The target was protein Rof from Escherichia coli.

Target sequence: MNDTYQPINCDDYDNLELACQHHLMLTLELKDGEKLQAKASDLVSRKNVEYLVVEAAGETRELRLDKITSFSHPEIGTVVVSES

Starting nanobody (VHH), numbered sequentially along the chain: QLQLVESGGGLVQPGGSLRLSCEASGFSSRYGYRAWYRQAPGKQRELVAFIDDPPGIFYADSVKGRFTISRDNAKNTVYLQMNSLRPEDTAIYYCAKEFRAYSGSSYHYWGKGTPVTVSS

Predicted structure:
Amino acid sequence: MNDTYQPINCDDYDNLELACQHHLMLTLELKDGEKLQAKASDLVSRKNVEYLVVEAAGETRELRLDKITSFSHPEIGTVVVSES
Amino acid sequence: QLQLVESGGGLVQPGGSLRLSCEASGFSSRYGYRAWYRQAPGKQRELVAFIDDPPGIFYADSVKGRFTISRDNAKNTVYLQMNSLRPEDTAIYYCAKEFRAYSGSSYHYWGKGTPVTVSS
């Protein structure tokens, strides 16, 4: 019901920063059930809402951090995203 | 890209004080493990202090009681207040951010460094 952005756990955020810094190809699951593989390229903030910028098949998407269920890569493990 | 920029270094007399700053930019890098290291000429880089979130603070024995690490998350900045400076504190001071992957691996990212010289 409430679509107000909820910041995610700080350690989960740090692992997304790592993914972006190393340009990792993440396996992502979103809260709507979508699953995708996409390269982490950036983290951005707009009006206090935070997004992961990913690239898949030549296309760029911005994923709201609180709409990500999980992300994984062998270098970081599997992270189930939680609220801060 | 994550960028760490140190400032506040300079020349100071023994017994003096300096305050170093480290601003993180690029990503929205507000949290995590932040540290100060230093490297004197011909020596290995050594840990001076770190600050974690949730708060845990560590100081090297050589600086304990003289240096204070702190952070301002709103400015994405970590500080090192250096008091009672000695000639052996002369070094290039680097700030760092450590990422700890849930896999167990850890990674360090470094600023360019800010030189501190303590001499008469």
């Amino acid at each position: 019901m409430n679509d107000t952005y909820q910041p995610i756990n700080c350690d989960d955020y740090d692992n997304l920063e790592l993914a972006c810094q190393h340009h990792l190809m993440l396996t992502l699951e979103l809260k709507d059930g979508e699953k995708l593989q996409a390269k982490a390229s950036d983290l951005v903030s707009r009006k206090n809402v935070e997004y992961l910028v990913v690239e898949a098949a030549g296309e760029t998407r911005e994923l709201r951090l609180d709409k990500i269920t999980s992300f994984s890569h062998p270098e970081i493990g599997t992270v189930v995203v939680s609220e801060s | 890209q994550l960028q760490l920029v140190e400032s506040g270094g300079g020349l100071v007399q023994p017994g003096g004080s300096l305050r170093l700053s480290c601003e993180a930019s690029g990503f929205s890098s507000r949290y995590g493990y932040r540290a100060w290291y230093r490297q004197a000429p011909g020596k290995q880089r050594e840990l001076v202090a770190f600050i974690d979130d949730p708060p845990g603070i560590f100081y090297a024995d050589s600086v304990k009681g003289r240096f204070t690490i702190s952070r301002d998350n709103a400015k994405n900045t970590v500080y090192l207040q250096m008091n009672s400076l000695r000639p052996e504190d002369t070094a290039i001071y680097y700030c760092a951010k450590e990422f700890r992957a849930y896999s167990g691996s850890s990674y360090h990212y470094w600023g360019k460094g800010t030189p501190v010289t303590v001499s008469s």

All structures and outcomes described here were predicted by computation, and none was measured in an experiment.

The first design made four substitutions in the nanobody: Gly32→Ser and Tyr33→Arg in CDR1, Asp53→Ser in CDR2 and Ser103→Thr in CDR3. The old residues had no assignable contacts, because the starting nanobody could not be placed reliably on the target. Predicted binding stayed equally poor. The variant could not be placed either, and the start remained the parent sequence, the best so far and the basis for the next design.

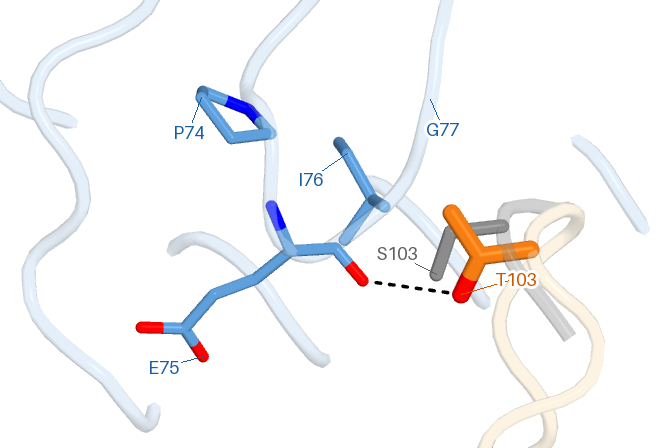
Ser103→Thr near target Pro74, Glu75, Ile76 and Gly77, with the old side chain in gray, the new one in orange and target residues in blue. Throughout, dashed lines are the polar contacts of just the one model drawn; the discussion ignores those that don't recur across predictions.

The second design tried Ala101→Leu alone, enlarging a CDR3 side chain with no known partner. Predicted affinity did not change. The pose was still uncertain, so extra hydrophobic surface here appeared insufficient by itself.

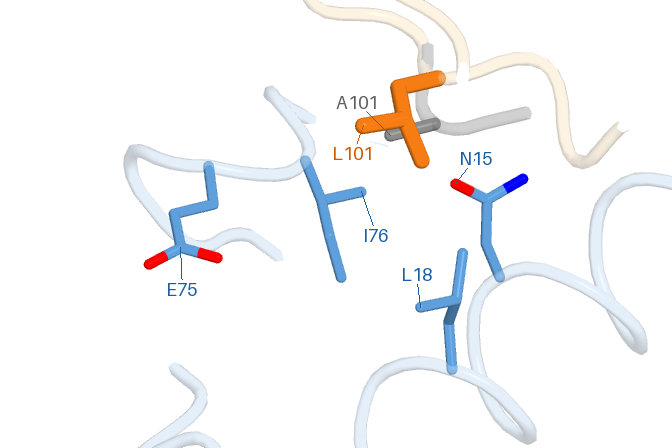
Ala101→Leu with target Asn15, Leu18, Glu75 and Ile76.

The third design combined Asp53→Ser and Gly56→Asn in CDR2 with Ala101→Leu and Ser103→Thr in CDR3, all at positions without defined contacts. The set was computed to be neutral. No dependable binding mode emerged, and the parent sequence was kept.

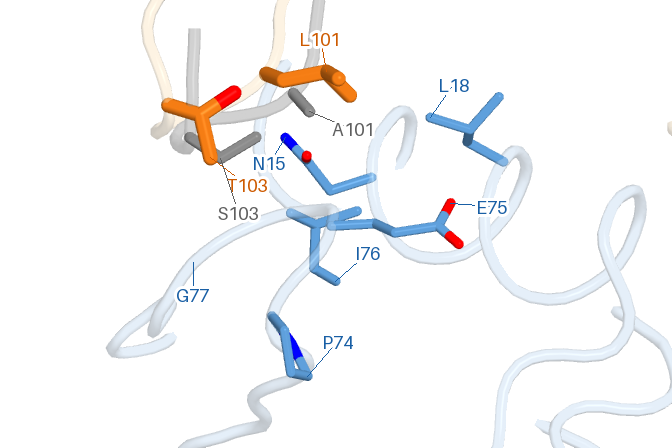
Ser103→Thr and Ala101→Leu beside target Asn15, Leu18 and Pro74 through Gly77.

The fourth design took Gly32→Ser and Tyr33→Arg on their own, replacing a flexible residue and an aromatic one in the unplaced CDR1. It was as poor a predicted binder as the start. Adding a hydroxyl and a positive charge left the interface unresolved.

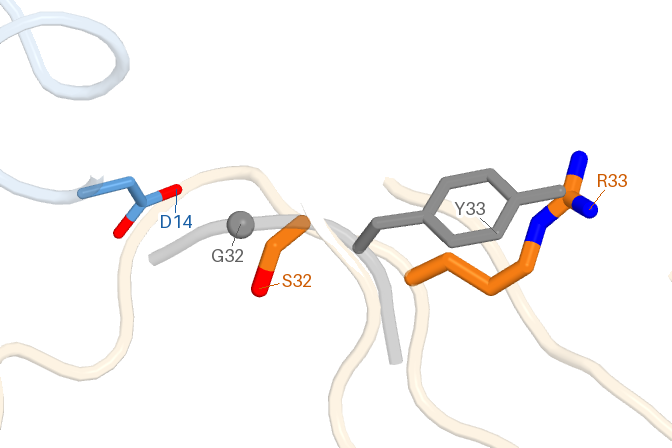
Gly32→Ser and Tyr33→Arg with target Asp14.

The fifth design introduced Phe27→His and Ser29→His in CDR1, with Phe99→Lys and Arg100→Tyr in CDR3. What the old residues touched was unknown. There was neither a predicted gain nor a loss, and this rearrangement of rings and charges produced no trustworthy pose.

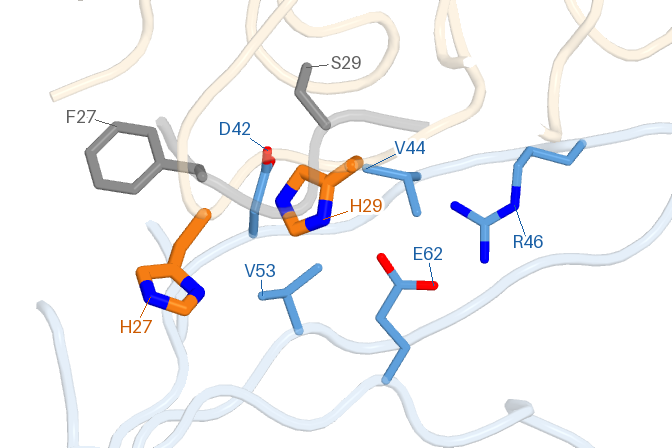
Phe27→His and Ser29→His, with the old binder laid onto the new pose, near target Asp42, Val44, Arg46, Val53 and Glu62.

The sixth design spread Gly32→His, Gly56→Asn, Phe99→Leu and Ala101→Leu across all three loops, again with no established contacts to begin from. Predicted affinity stayed level. The nanobody's position remained uncertain, and none of the substitutions was retained.

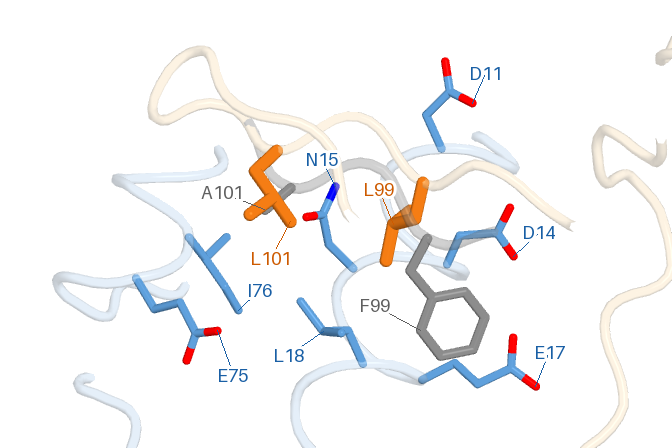
Phe99→Leu and Ala101→Leu with target Asp11, Asp14, Asn15, Glu17, Leu18, Glu75 and Ile76.

The seventh design joined Asp53→Ser in CDR2 to Glu98→Ile, Ala101→Leu and Ser103→Thr in CDR3, at positions whose partners were still undefined. It was a slightly better predicted binder and became the parent sequence, although its pose was too uncertain for contacts to explain the gain. It differed from the third design in carrying Ile98 and keeping Gly56. Removing a negative charge may have suited this acidic target, but Glu98→Ile was never tested alone.

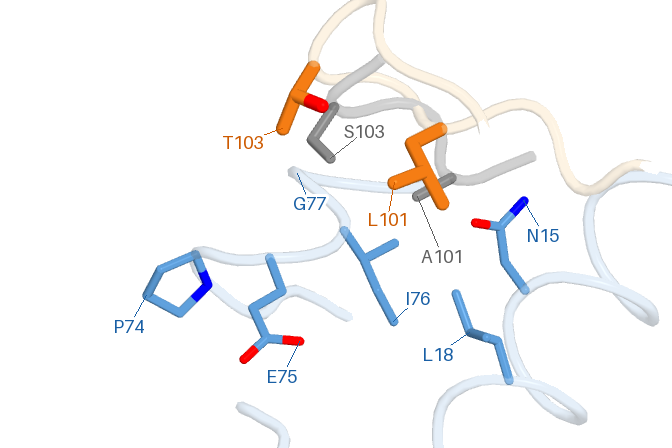
Ser103→Thr and Ala101→Leu near target Asn15, Leu18 and Pro74 through Gly77.

The eighth design added Arg30→Met to the new parent sequence, in which this CDR1 arginine had no reliably modelled partner. Predicted affinity fell, and Arg30 stayed. Neither structure was dependable, but the result suggested that arginine's charge or hydrogen bonding offered something a neutral chain could not.

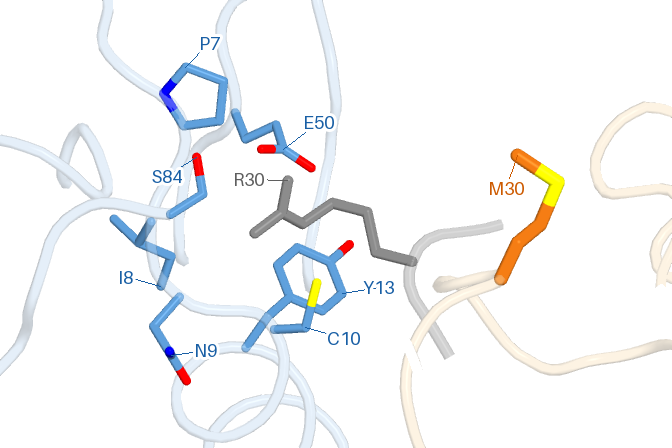
Arg30→Met with target Pro7 through Cys10, Tyr13 and Glu50.

The ninth design made Tyr31→Asn and Gly32→Tyr, in effect moving a ring one step along CDR1 between positions of unknown contact. The pair was computed to be unfavorable and was dropped. With no settled pose, the contacts offered no explanation, and neither substitution could be singled out.

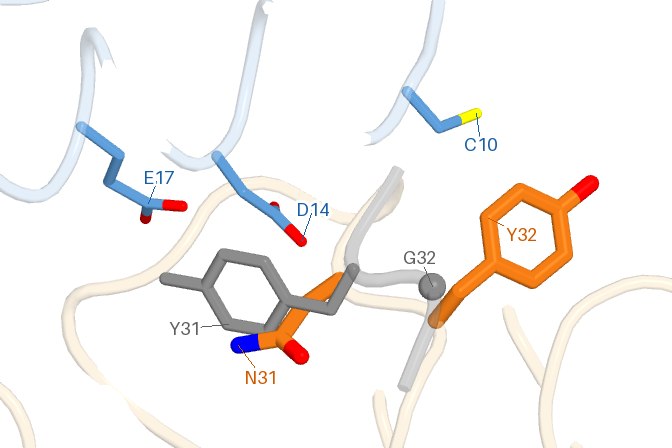
Tyr31→Asn and Gly32→Tyr beside target Cys10, Asp14 and Glu17.

The tenth design carried Arg30→Trp in CDR1 and Phe99→Tyr, Arg100→Thr and Thr103→Met in CDR3, none of which replaced a residue with defined contacts. It was a poorer predicted binder than the parent sequence and again could not be placed. Losing two arginines against an acidic target was a plausible cause, though the other changes may have contributed.

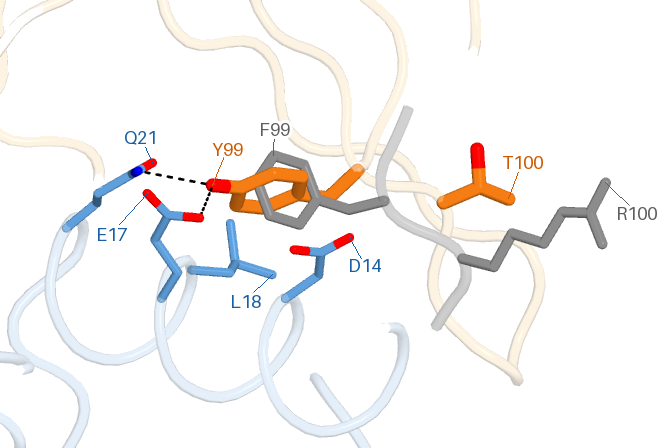
Phe99→Tyr and Arg100→Thr with target Asp14, Glu17, Leu18 and Gln21.

The eleventh design made Phe99→Ala and Tyr102→Ala, trimming two CDR3 aromatics that had no assignable partners. The predicted gain was large, and this became the parent sequence. The nanobody now adopted a defined pose, in which Ala99 only grazed target Asp14, while Ala102 formed a backbone-to-backbone hydrogen bond with target Ile76 and rested against target Gly77. Such pairing requires two main chains to come close, so removing bulk probably let CDR3 reach this target strand. The credit could not be divided between the two alanines.

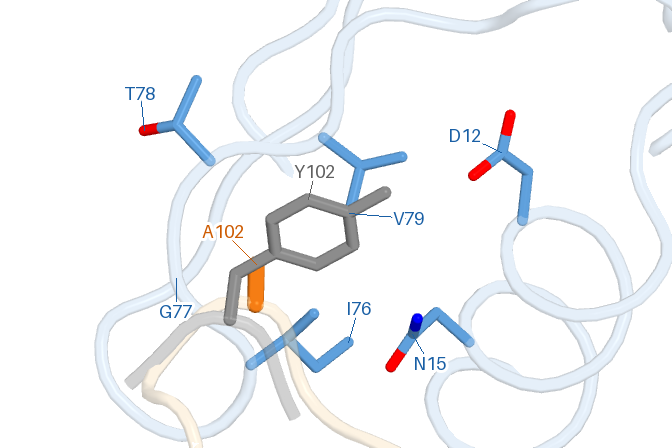
Tyr102→Ala with target Asp12, Asn15 and Ile76 through Val79.

The twelfth design made Phe58→Asp in CDR2, where the phenylalanine had no persistent contact with the target. Predicted affinity rose, and the substitution joined the parent sequence. Asp58 made no lasting contact either, but CDR1 engaged differently. Its Arg30 gained a hydrogen bond to the backbone of target Ile8 and packing against target Tyr13, its Tyr33 settled against target Asp11, and its Tyr31 left target Cys10. The benefit therefore seemed indirect, by a route the contacts did not reveal.

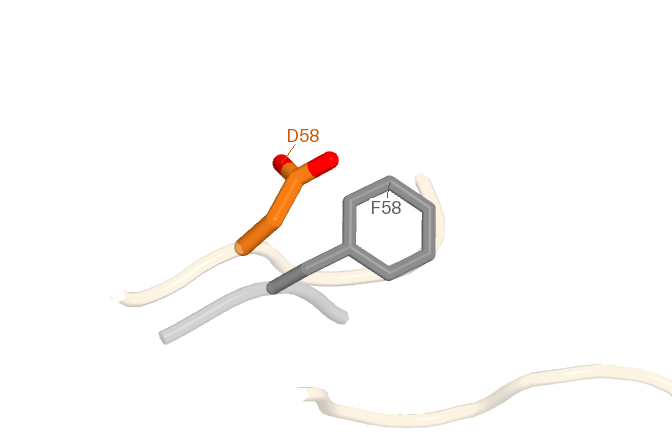
Phe58→Asp, with no target residue close enough to be drawn.

The thirteenth design combined Tyr33→Arg, Gly56→Asn, Ala99→Pro and Ser106→Thr across the three loops. Tyr33 had hydrogen-bonded to and lain against target Asp11, Ala99 had brushed target Asp14, and the other two had no stable partners. The result was a large predicted loss. Arg33 only skimmed target Asp14, Pro99 pressed against target Asp14 and Leu18, and Asn56 and Thr106 stayed unengaged. CDR1 picked up contacts with target Cys10 and Tyr13, while binder Leu2 lost its backbone hydrogen bond to target Gln21. Giving up the tyrosine's interactions or constraining CDR3 with proline could each have been responsible.

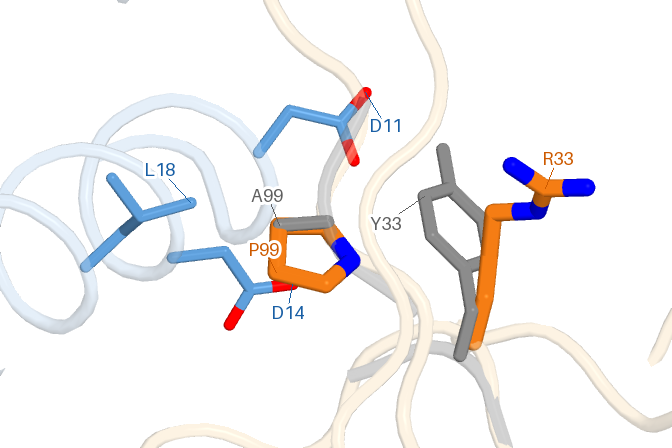
Ala99→Pro and Tyr33→Arg with target Asp11, Asp14 and Leu18.

The fourteenth design made His108→Pro at a CDR3 position that did not consistently touch the target. It was computed to be unfavorable. Pro108 was likewise unengaged, yet binder Arg30 lost its hydrogen bond to target Ile8, its packing with target Tyr13 and its salt bridge to target Glu50. Binder Ser28 and Ser29 met that tyrosine instead. Proline restricts the backbone and lacks an amide hydrogen, so it may have reshaped the base of CDR3 and shifted the neighboring CDR1.

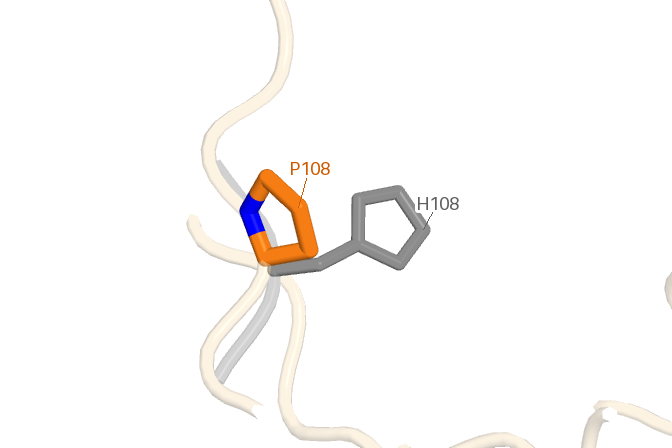
His108→Pro, with no target residue within drawing range.

The fifteenth design introduced Gly32→Ser, Tyr33→Arg, Asp52→Ser and Ala99→Ser. In the parent sequence, Gly32 and Ala99 lightly touched target Asp14, Tyr33 held target Asp11, and Asp52 in CDR2 had no regular partner. This was probably a poorer predicted binder, and it was not kept. Arg33 formed a salt bridge with target Asp11 and Ser99 a hydrogen bond with target Asp14, while Ser32 and Ser52 made no sustained contact. Binder Phe27 came away from target Cys20 and Gln21, and Leu2 traded its hydrogen bond to that glutamine for packing. These losses may have outweighed the new polar contacts, which included backbone hydrogen bonds from CDR1 to target Glu17 and Gln21.

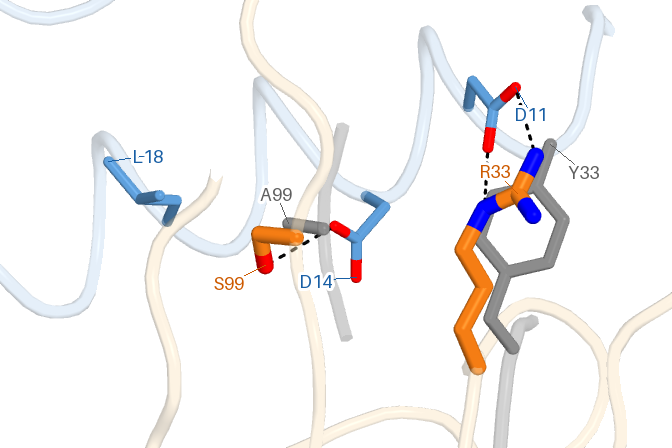
Tyr33→Arg and Ala99→Ser beside target Asp11, Asp14 and Leu18.

The sixteenth design made Ala102→Val in CDR3, where the alanine had paired its backbone with target Ile76 and sat against target Gly77 and Thr78. Predicted affinity fell sharply. Val102 kept the hydrogen bond but lost the packing. Farther away, binder Phe27 left target Cys20 and Gln21, Leu2 exchanged its hydrogen bond for packing against target Glu17 and Gln21, and Ser28 gained a hydrogen bond to target Tyr13. The branched side chain was probably too bulky to lie against the strand, consistent with the predicted gain when Tyr102 was trimmed along with Phe99.

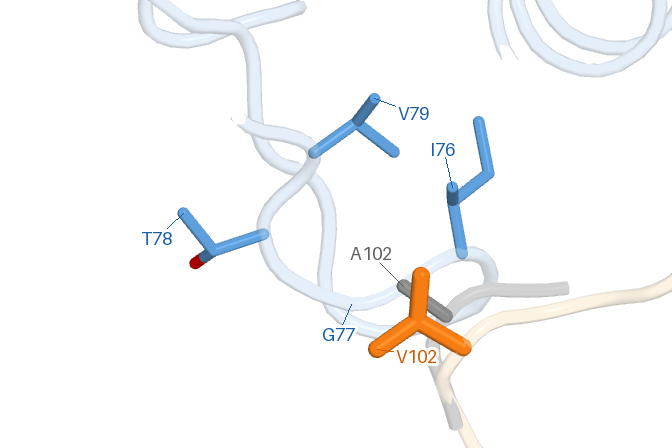
Ala102→Val with target Ile76, Gly77, Thr78 and Val79.

The best design overall was the twelfth, carrying Asp53→Ser, Phe58→Asp, Glu98→Ile, Phe99→Ala, Ala101→Leu, Tyr102→Ala and Ser103→Thr. It was a far better predicted binder than the start, with an interface modelled at moderate confidence.

Its sequence: QLQLVESGGGLVQPGGSLRLSCEASGFSSRYGYRAWYRQAPGKQRELVAFIDSPPGIDYADSVKGRFTISRDNAKNTVYLQMNSLRPEDTAIYYCAKIARLATGSSYHYWGKGTPVTVSS

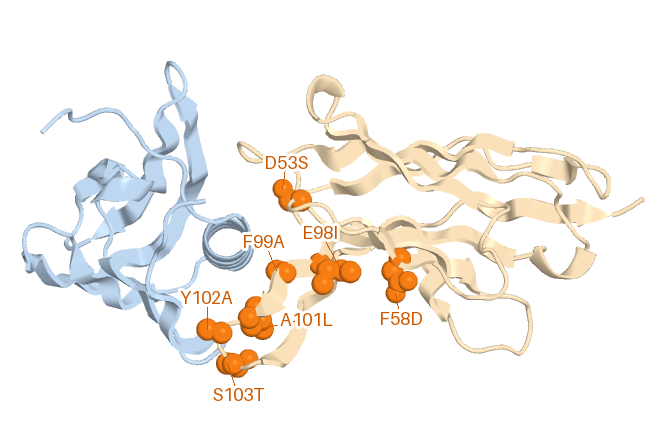
The whole final complex, with the target in pale blue, the binder in pale orange and the side chains that differ from the start as orange spheres.

The predictions favored a binder whose CDR3 lay close along the target strand from Ile76 to Thr78. The clearest preference was for a small side chain at binder position 102, where alanine far outperformed valine. Ala102 and Thr103 paired their backbones with target Ile76, and Leu101 added hydrophobic packing against it. Alanine at 99, isoleucine at 98 and aspartate at 58 accompanied predicted gains with little or no direct contact, and of those three only the aspartate was tested alone.

Along the target helix, the favored design met acids with positive or hydrogen-bonding side chains. Binder Lys97 bridged to target Asp14 and Glu17, Tyr33 bonded to target Asp11, and Arg30 lay against target Tyr13 while reaching Glu50 on a nearby target strand. Binder aromatics covered the helix's far end, with Phe27 against target Cys20 and Gln21, Tyr107 against target Leu18 and His22, and Tyr109 against target Leu18 and Gln21. Framework Gln1 and Leu2 also hydrogen-bonded to target Gln21. Several of these positions were never varied, so their importance was inferred from the pose alone.

The predictions argued against bulk at binder position 102, proline at 108 and removal of Arg30. No design with arginine in place of Tyr33 gave a predicted gain, even when it formed a new salt bridge.